Engineer: The target is the Deinococcus thiol:disulfide interchange protein DsbD N-terminal domain-containing protein, possibly just one domain of it.

Target sequence: MIPSALLLTLALGAPTLDVRVSAQPGTTFSALAPSTVTVNVGGRDHVRPLRGVPDPSTPDAYTRLLPARLTLPAGTRGPATVRLRLFLCDKARGLCTVQEQTRRVLLTPGRALVVAFNAAPQGWQP

Starting nanobody, numbered sequentially: QVKLEESGGGSVQAGGSLRLSCAASGHIPSKALMGWFRQVPGKEREGVARISTSNGKTWYADSVRDRFTISQDNAKNTVYLQMNSLKLEDTAIYYCTLLYVDVSVGSKMVQVWGQGTQVTVSS

The two are predicted to dock like this:
Amino acid sequence: MIPSALLLTLALGAPTLDVRVSAQPGTTFSALAPSTVTVNVGGRDHVRPLRGVPDPSTPDAYTRLLPARLTLPAGTRGPATVRLRLFLCDKARGLCTVQEQTRRVLLTPGRALVVAFNAAPQGWQP
Amino acid sequence: QVKLEESGGGSVQAGGSLRLSCAASGHIPSKALMGWFRQVPGKEREGVARISTSNGKTWYADSVRDRFTISQDNAKNTVYLQMNSLKLEDTAIYYCTLLYVDVSVGSKMVQVWGQGTQVTVSS
């Protein structure tokens, strides 16, 4: 009989994602609504709002976003997408837009991954 | 849809004062960023002043700090820009803007611009 403790030890672990967002110079993040990270795996979405460091010189804005840690259900594995939806602004012009970025990753039970993104200003949206 | 109407522009001698008004109408979101940008013809728009409608926090461009004051009257959905000690370089078209997030369809950022009001400072 295979020991039940050995089977449990080998069977399941929770993958963890540490999602990090850096910014190009001249970029702030709007605090008027939460930017989000969404991890899709096995056809299911796992959504987390992103927190930020308030910009003391710009109302309702962050100078940077804090890393987000997502722990997925035990046993989660396989191809996944990590999608950012960012509310970002060109600090000098005050023009703001919504930007989406996506990375593909491979989730392994019980393993941690760091997923890094770089936010850049885009053309303004009238 | 939100609409913005600026008023209060005009001509003034250097050292003088003007007060701009911007009235918002339509469905006004509870959390928005309102403010003023200005544009000299042939140059890019630049931010002048901004105010959070929910908490009253303000921001000013360095070129206008201590000379301009942004304020709001929430009962009238109106923001004001008091411009004191005006200089020749303050001559521009001044645009009111309102920024908010529309959560009804995919959380879109909506930035509304007024039609602009001319401010002319003469020596």
């Amino acid at each position: 009989m295979i020991p039940s403790a050995l089977l449990l030890t080998l069977a399941l672990g929770a993958p963890t994602l540490d999602v990090r967002v850096s910014a190009q110079p001249g970029t702030t993040f709007s605090a008027l609504a939460p930017s989000t990270v969404t991890v899709n795996v096995g056809g299911r979405d796992h959504v987390r709002p992103l927190r930020g460091v308030p910009d003391p010189s710009t109302p309702d804005a962050y100078t940077r976003l804090l890393p987000a840690r997502l722990t997925l259900p035990a046993g989660t594995r396989g191809p996944a997408t990590v999608r950012l939806r960012l509310f970002l602004c060109d600090k000098a012009r005050g023009l703001c837009t919504v930007q989406e970025q996506t990375r593909r990753v491979l989730l392994t039970p019980g393993r941690a991954l760091v997923v890094a993104f770089n936010a850049a200003p885009q053309g303004w949206q009238p | 849809q939100v609409k913005l109407e600026e008023s209060g522009g005009g001509s003034v001698q250097a050292g003088g004062s003007l007060r701009l008004s911007c009235a918002a109408s339509g469905h006004i979101p509870s959390k928005a960023l309102m403010g003023w940008f200005r544009q000299v013809p042939g140059k890019e728009r630049e931010g002048v002043a901004r105010i959070s409608t929910s908490n009253g926090k303000t921001w000013y461009a360095d070129s206008v700090r201590d000379r301009f004051t942004i304020s709001q009257d929430n009962a009238k959905n109106t923001v004001y820009l008091q411009m004191n000690s005006l200089k020749l370089e303050d001559t521009a078209i001044y645009y009111c803007t309102l920024l908010y997030v529309d959560v009804s369809v995919g959380s879109k950022m909506v930035q509304v611009w007024g039609q602009g009001t001319q401010v002319t400072v003469s020596s």

Analyst: None of these binders has been made or tested; all structures and binding effects are predictions.

Engineer: Would K57I, in CDR2, be a gain or a loss for predicted binding?

Analyst: A predicted loss. Isoleucine touches the target's Pro59 just as lysine does, but the binder's Lys31 loses contact with target Leu32. The contacts give no clear cause, so Lys57 stays.

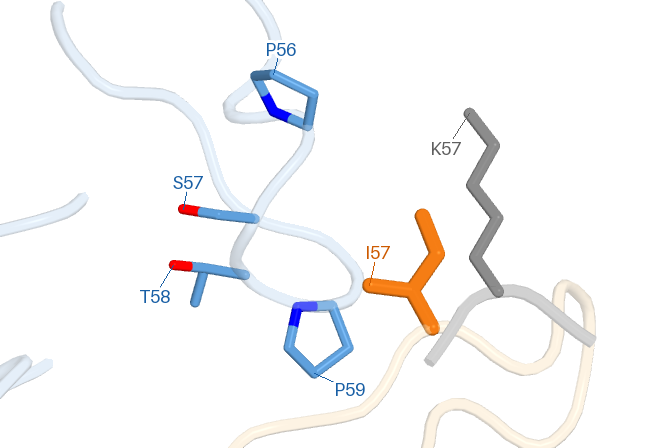
K57I beside target Thr58 and Pro59, with the old side chain gray, the new one orange and target residues blue. Here and below, any dashes link polar atoms that lie close in one sampled model; a bond that most other predictions lack is treated as absent in the text.

Engineer: Is M109F, in CDR3, expected to raise or lower binding?

Analyst: Neither, by prediction. Methionine lies against the target's Phe87, Cys96, Thr97 and Val98, and phenylalanine adds Ser30 and Cys89. Elsewhere, binder Leu33 gains target Asp60 while binder Trp59 loses target Thr58. The wider contact brings no clear benefit, and methionine remains.

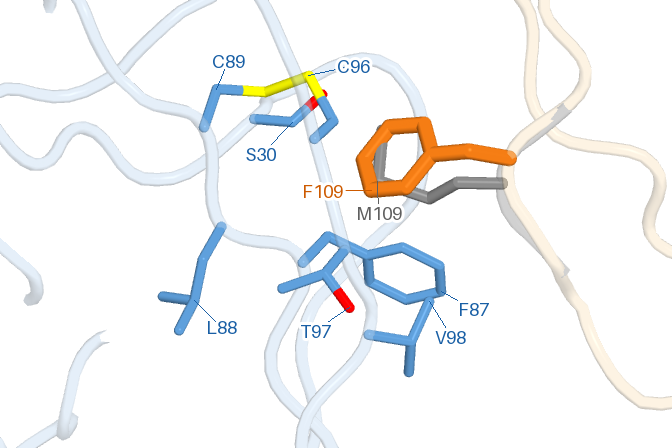
M109F with target Ser30, Phe87, Cys89 and Val98.

Engineer: What would you expect L33T, in CDR1, to do to binding?

Analyst: It is predicted to strengthen it. Leucine rests on the target's Pro59, whereas threonine hydrogen-bonds to target Asp60. A small hydroxyl side chain seems to suit that carboxylate better than a hydrocarbon does. Thr33 enters the working design.

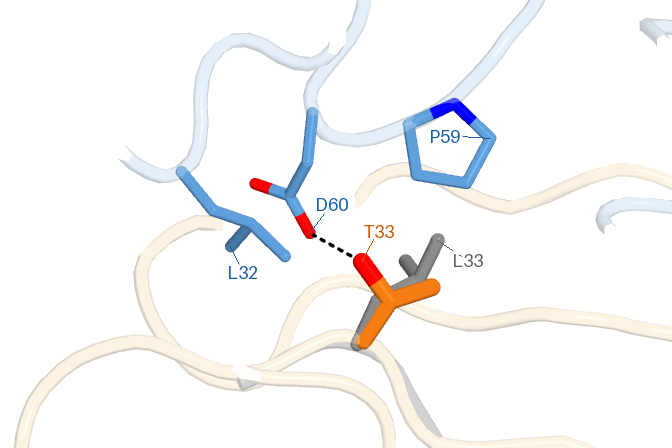
L33T near target Pro59 and Asp60.

Engineer: With Thr33 in place, is M109F predicted to make a better binder?

Analyst: Yes, it is predicted to, and it is kept. Here methionine reaches the target's Phe87, Cys96 and Val98, while the ring also covers Ser30 and Thr97. Its broad face plausibly fits this largely nonpolar patch, though the contacts don't show why the benefit appears only with Thr33.

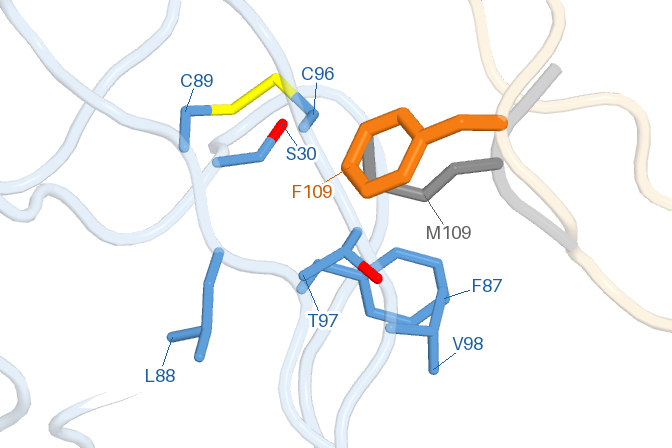
M109F among target Ser30, Phe87, Cys96, Thr97 and Val98.

Engineer: Is S52T, in CDR2, a gain or a loss?

Analyst: A large predicted loss, so Ser52 stays. Threonine keeps serine's hydrogen bond to the target's Asp60 and also presses against that residue. No lost contact explains the drop; perhaps the extra methyl crowds the site.

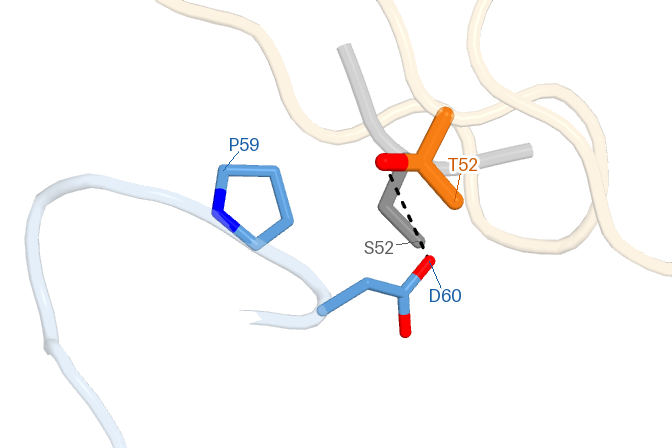
S52T beside target Pro59 and Asp60.

Engineer: Relative to the working design, would S52Y be expected to raise or lower binding?

Analyst: It is predicted to lower it sharply. Tyrosine lies against the target's Leu32 and Asp60 without serine's hydrogen bond, and binder Arg50 loses its bond to the backbone of target Lys91. The ring may be too bulky here, and it is dropped.

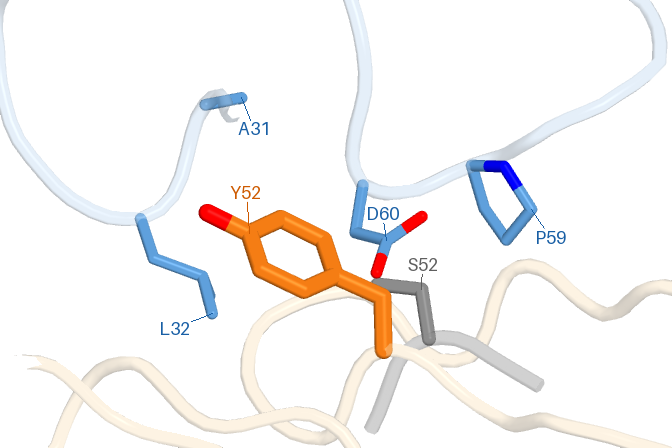
S52Y with target Leu32 and Asp60.

Engineer: What might G106L, in CDR3, do?

Analyst: Probably nothing to predicted binding. Glycine's backbone hydrogen-bonds to the target's Arg85, while leucine only grazes that residue. The bond seems dispensable, but leucine offers no advantage, so glycine remains.

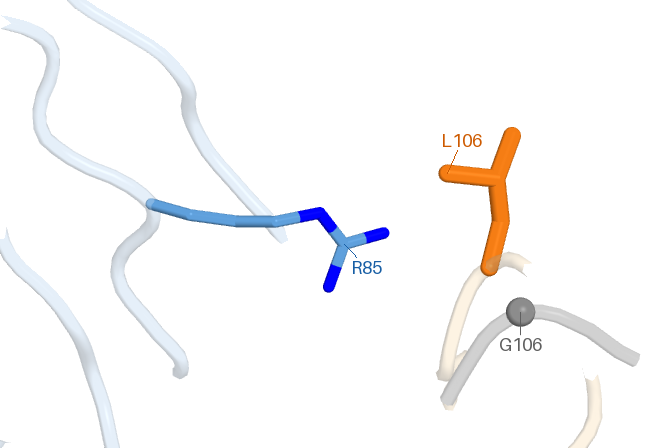
G106L next to target Arg85.

Engineer: Is the F109L version expected to be a better binder?

Analyst: No, it is predicted to be much poorer. Leucine keeps the target's Phe87 and Cys96 but gives up Ser30, Thr97 and Val98, and binder Val101 loses target Phe87. Binder Gln111 gains a bond to the backbone of target Gly94, apparently too little to offset the reduced coverage. Phe109 stays.

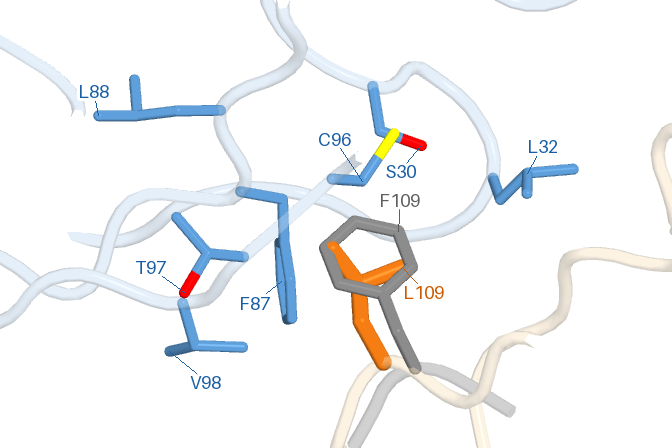
F109L with target Ser30, Phe87, Cys96, Thr97 and Val98.

Engineer: Would Q111R, in CDR3, be a gain or a loss?

Analyst: A predicted gain, and it carries forward. In the working design, glutamine only brushes the target's Gly94 and Leu95. Arginine hydrogen-bonds to the Gly94 backbone and reaches target Pro126, which binder Trp113 now touches too. Its length and hydrogen-bond donors likely let it serve both spots.

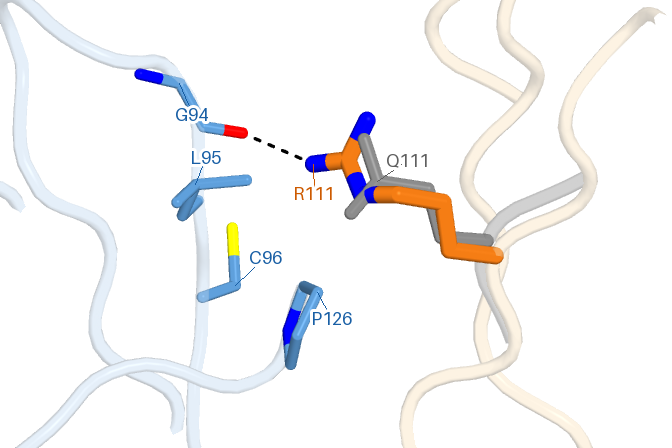
Q111R near target Gly94, Leu95 and Pro126.

Engineer: Is S52V predicted to raise or lower binding?

Analyst: Lower it, by prediction. Valine touches the target's Pro59 and Asp60 but has no hydroxyl to bond with. Binder Arg50 trades its bond to target Lys91 for a salt bridge with Asp60, and binder Lys31 loses target Ala31 and Leu32. Branching here may unsettle the neighbors, so serine remains.

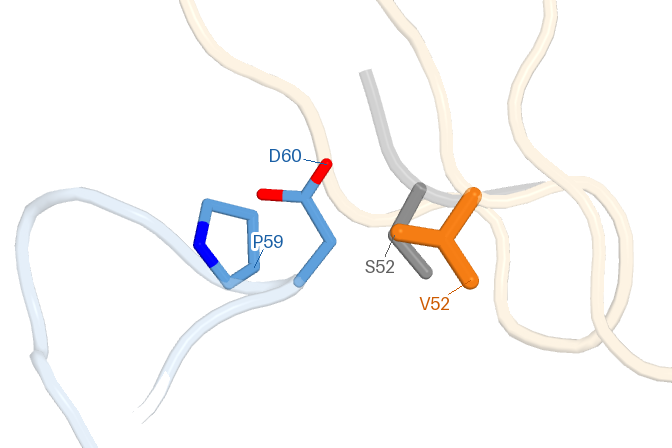
S52V beside target Pro59 and Asp60.

Engineer: What would you expect from R111Y?

Analyst: Weaker predicted binding. Tyrosine keeps the target's Pro126, adds Leu95 and Cys96, and bonds to the backbone of Cys96 instead of Gly94. Binder Lys31 loses target Leu32. The extra contacts don't account for a loss, though arginine's flexibility or charge may matter. Arg111 stays.

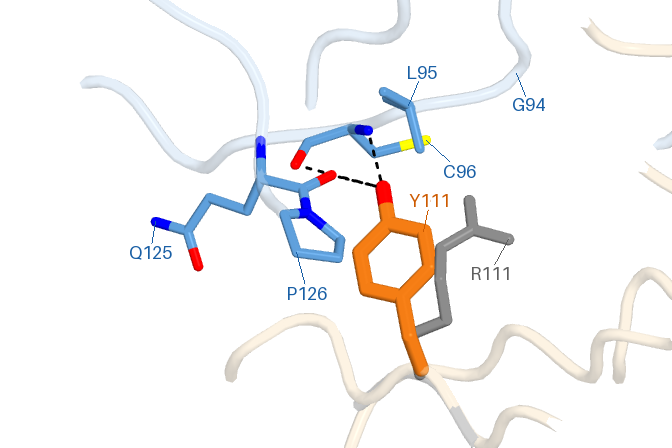
R111Y with target Gly94, Leu95, Cys96 and Pro126.

Engineer: Is S52R predicted to make a better binder than the working design?

Analyst: No, a poorer one, by prediction. Arginine touches the target's Asp60 but forms neither a salt bridge nor serine's hydrogen bond. The binder's Lys31, Arg50 and Lys57 also lose contacts with target Ala31, Gly94 and Thr58, respectively. Again the site seems to want something small, and serine is retained.

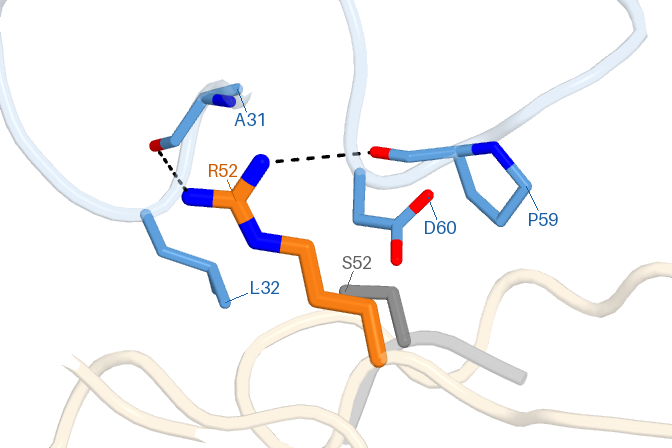
S52R near target Ala31 and Asp60.

Engineer: Is F109I a gain or a loss?

Analyst: A predicted loss. Isoleucine holds the target's Phe87, Cys96 and Val98 but misses Ser30, Cys89 and Thr97. Like leucine, it is hydrophobic yet apparently too compact to span the patch, so phenylalanine stays.

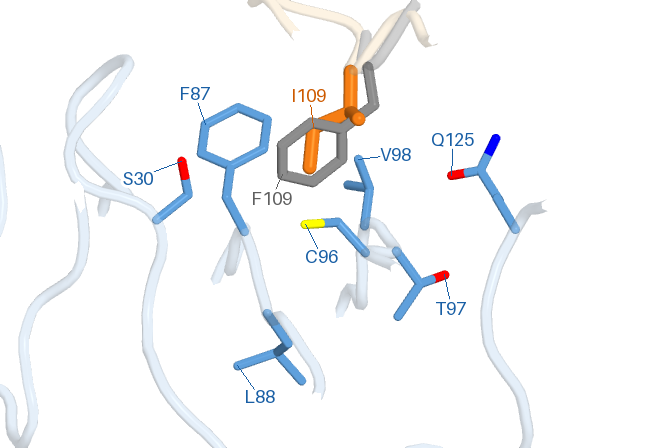
F109I among target Ser30, Phe87, Cys96 and Val98.

Engineer: Would K57Y be expected to raise or lower binding?

Analyst: Neither; it is predicted to leave binding about the same. Lysine now bonds to the backbone of the target's Asp55 and lies along Thr58 and Pro59. Tyrosine instead leans on Asp55 and Pro56, while binder Arg50 and Ser52 pick up Pro59 and binder Lys31 loses target Leu32. These exchanges may cancel out, and lysine remains.

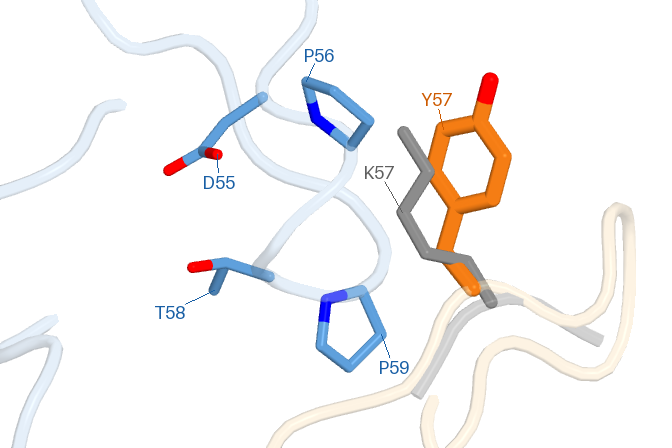
K57Y with target Asp55, Pro56, Thr58 and Pro59.

Engineer: What might S107R, in CDR3, do?

Analyst: Probably nothing to predicted binding. Both residues hydrogen-bond through their backbone to the target's Arg85. Arginine adds a bond to the backbone of target Pro34 and contact with Phe87, but brings its positive charge close to Arg85. Repulsion could offset the additions, and Ser107 stays.

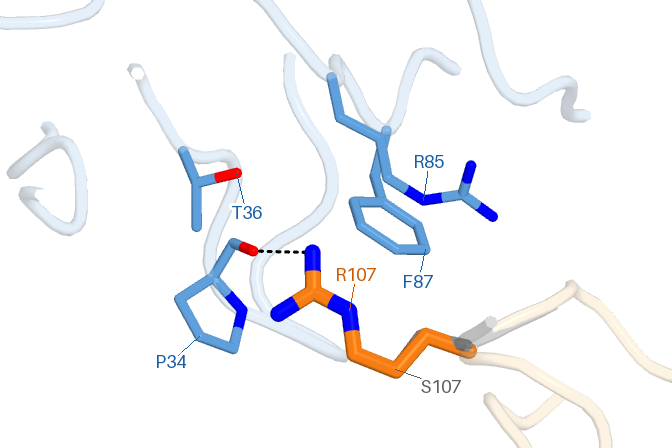
S107R near target Pro34, Arg85 and Phe87.

Engineer: Is the T33K version expected to be a better binder?

Analyst: No, it is predicted to be far poorer, so Thr33 stays. Threonine hydrogen-bonds to the target's Asp60, whereas the lysine version cannot be placed reliably on the target, leaving its contacts unknown. Lysine may be too long here, despite its complementary charge.

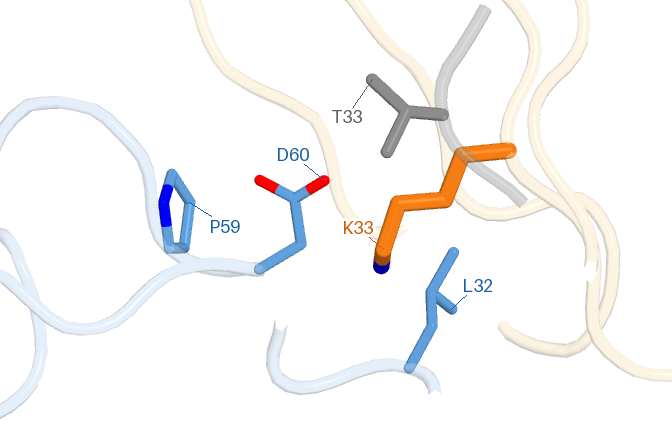
T33K with target Leu32, Pro59 and Asp60.

Engineer: Which design comes out best overall?

Analyst: The one carrying L33T, M109F and Q111R. It is predicted to bind far better than the start, with a confidently modelled interface.

Final sequence: QVKLEESGGGSVQAGGSLRLSCAASGHIPSKATMGWFRQVPGKEREGVARISTSNGKTWYADSVRDRFTISQDNAKNTVYLQMNSLKLEDTAIYYCTLLYVDVSVGSKFVRVWGQGTQVTVSS

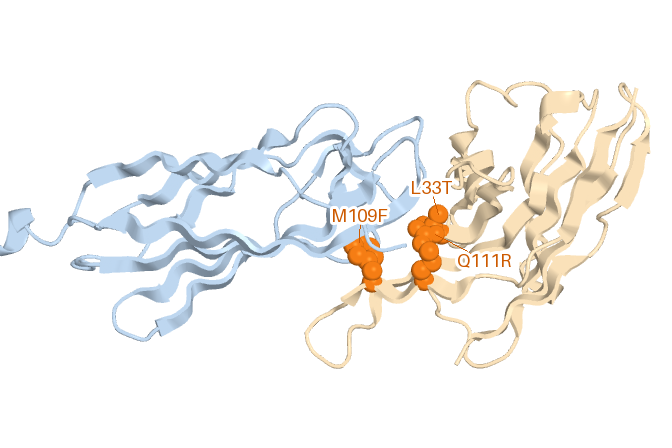
The whole final complex, with the target pale blue, the binder pale orange and side chains that differ from the start as orange spheres.

Engineer: So what does this target want from a binder?

Analyst: The predictions favor small hydroxyl side chains around the target's Asp60, supplied by the binder's Thr33 and Ser52. They favor a broad aromatic ring at binder position 109, over the target strands bearing Phe87 and Cys96 to Val98. At 111 they favor arginine, reaching the target's Gly94 backbone and Pro126.

The binder's Lys31, Phe37, Arg50, Trp59, Leu99, Val101 and Trp113 also support the modelled interface, but none was varied. Binder positions 106 and 107 tolerate the changes tried, and 57 accepts tyrosine as well as lysine.

The predictions argue against anything larger than serine at 52, even threonine, and against leucine or isoleucine at 109, isoleucine at 57 and tyrosine at 111. They also disfavor lysine at 33 and arginine at 52, so a positive charge near the target's Asp60 appears to be no substitute for a close fit.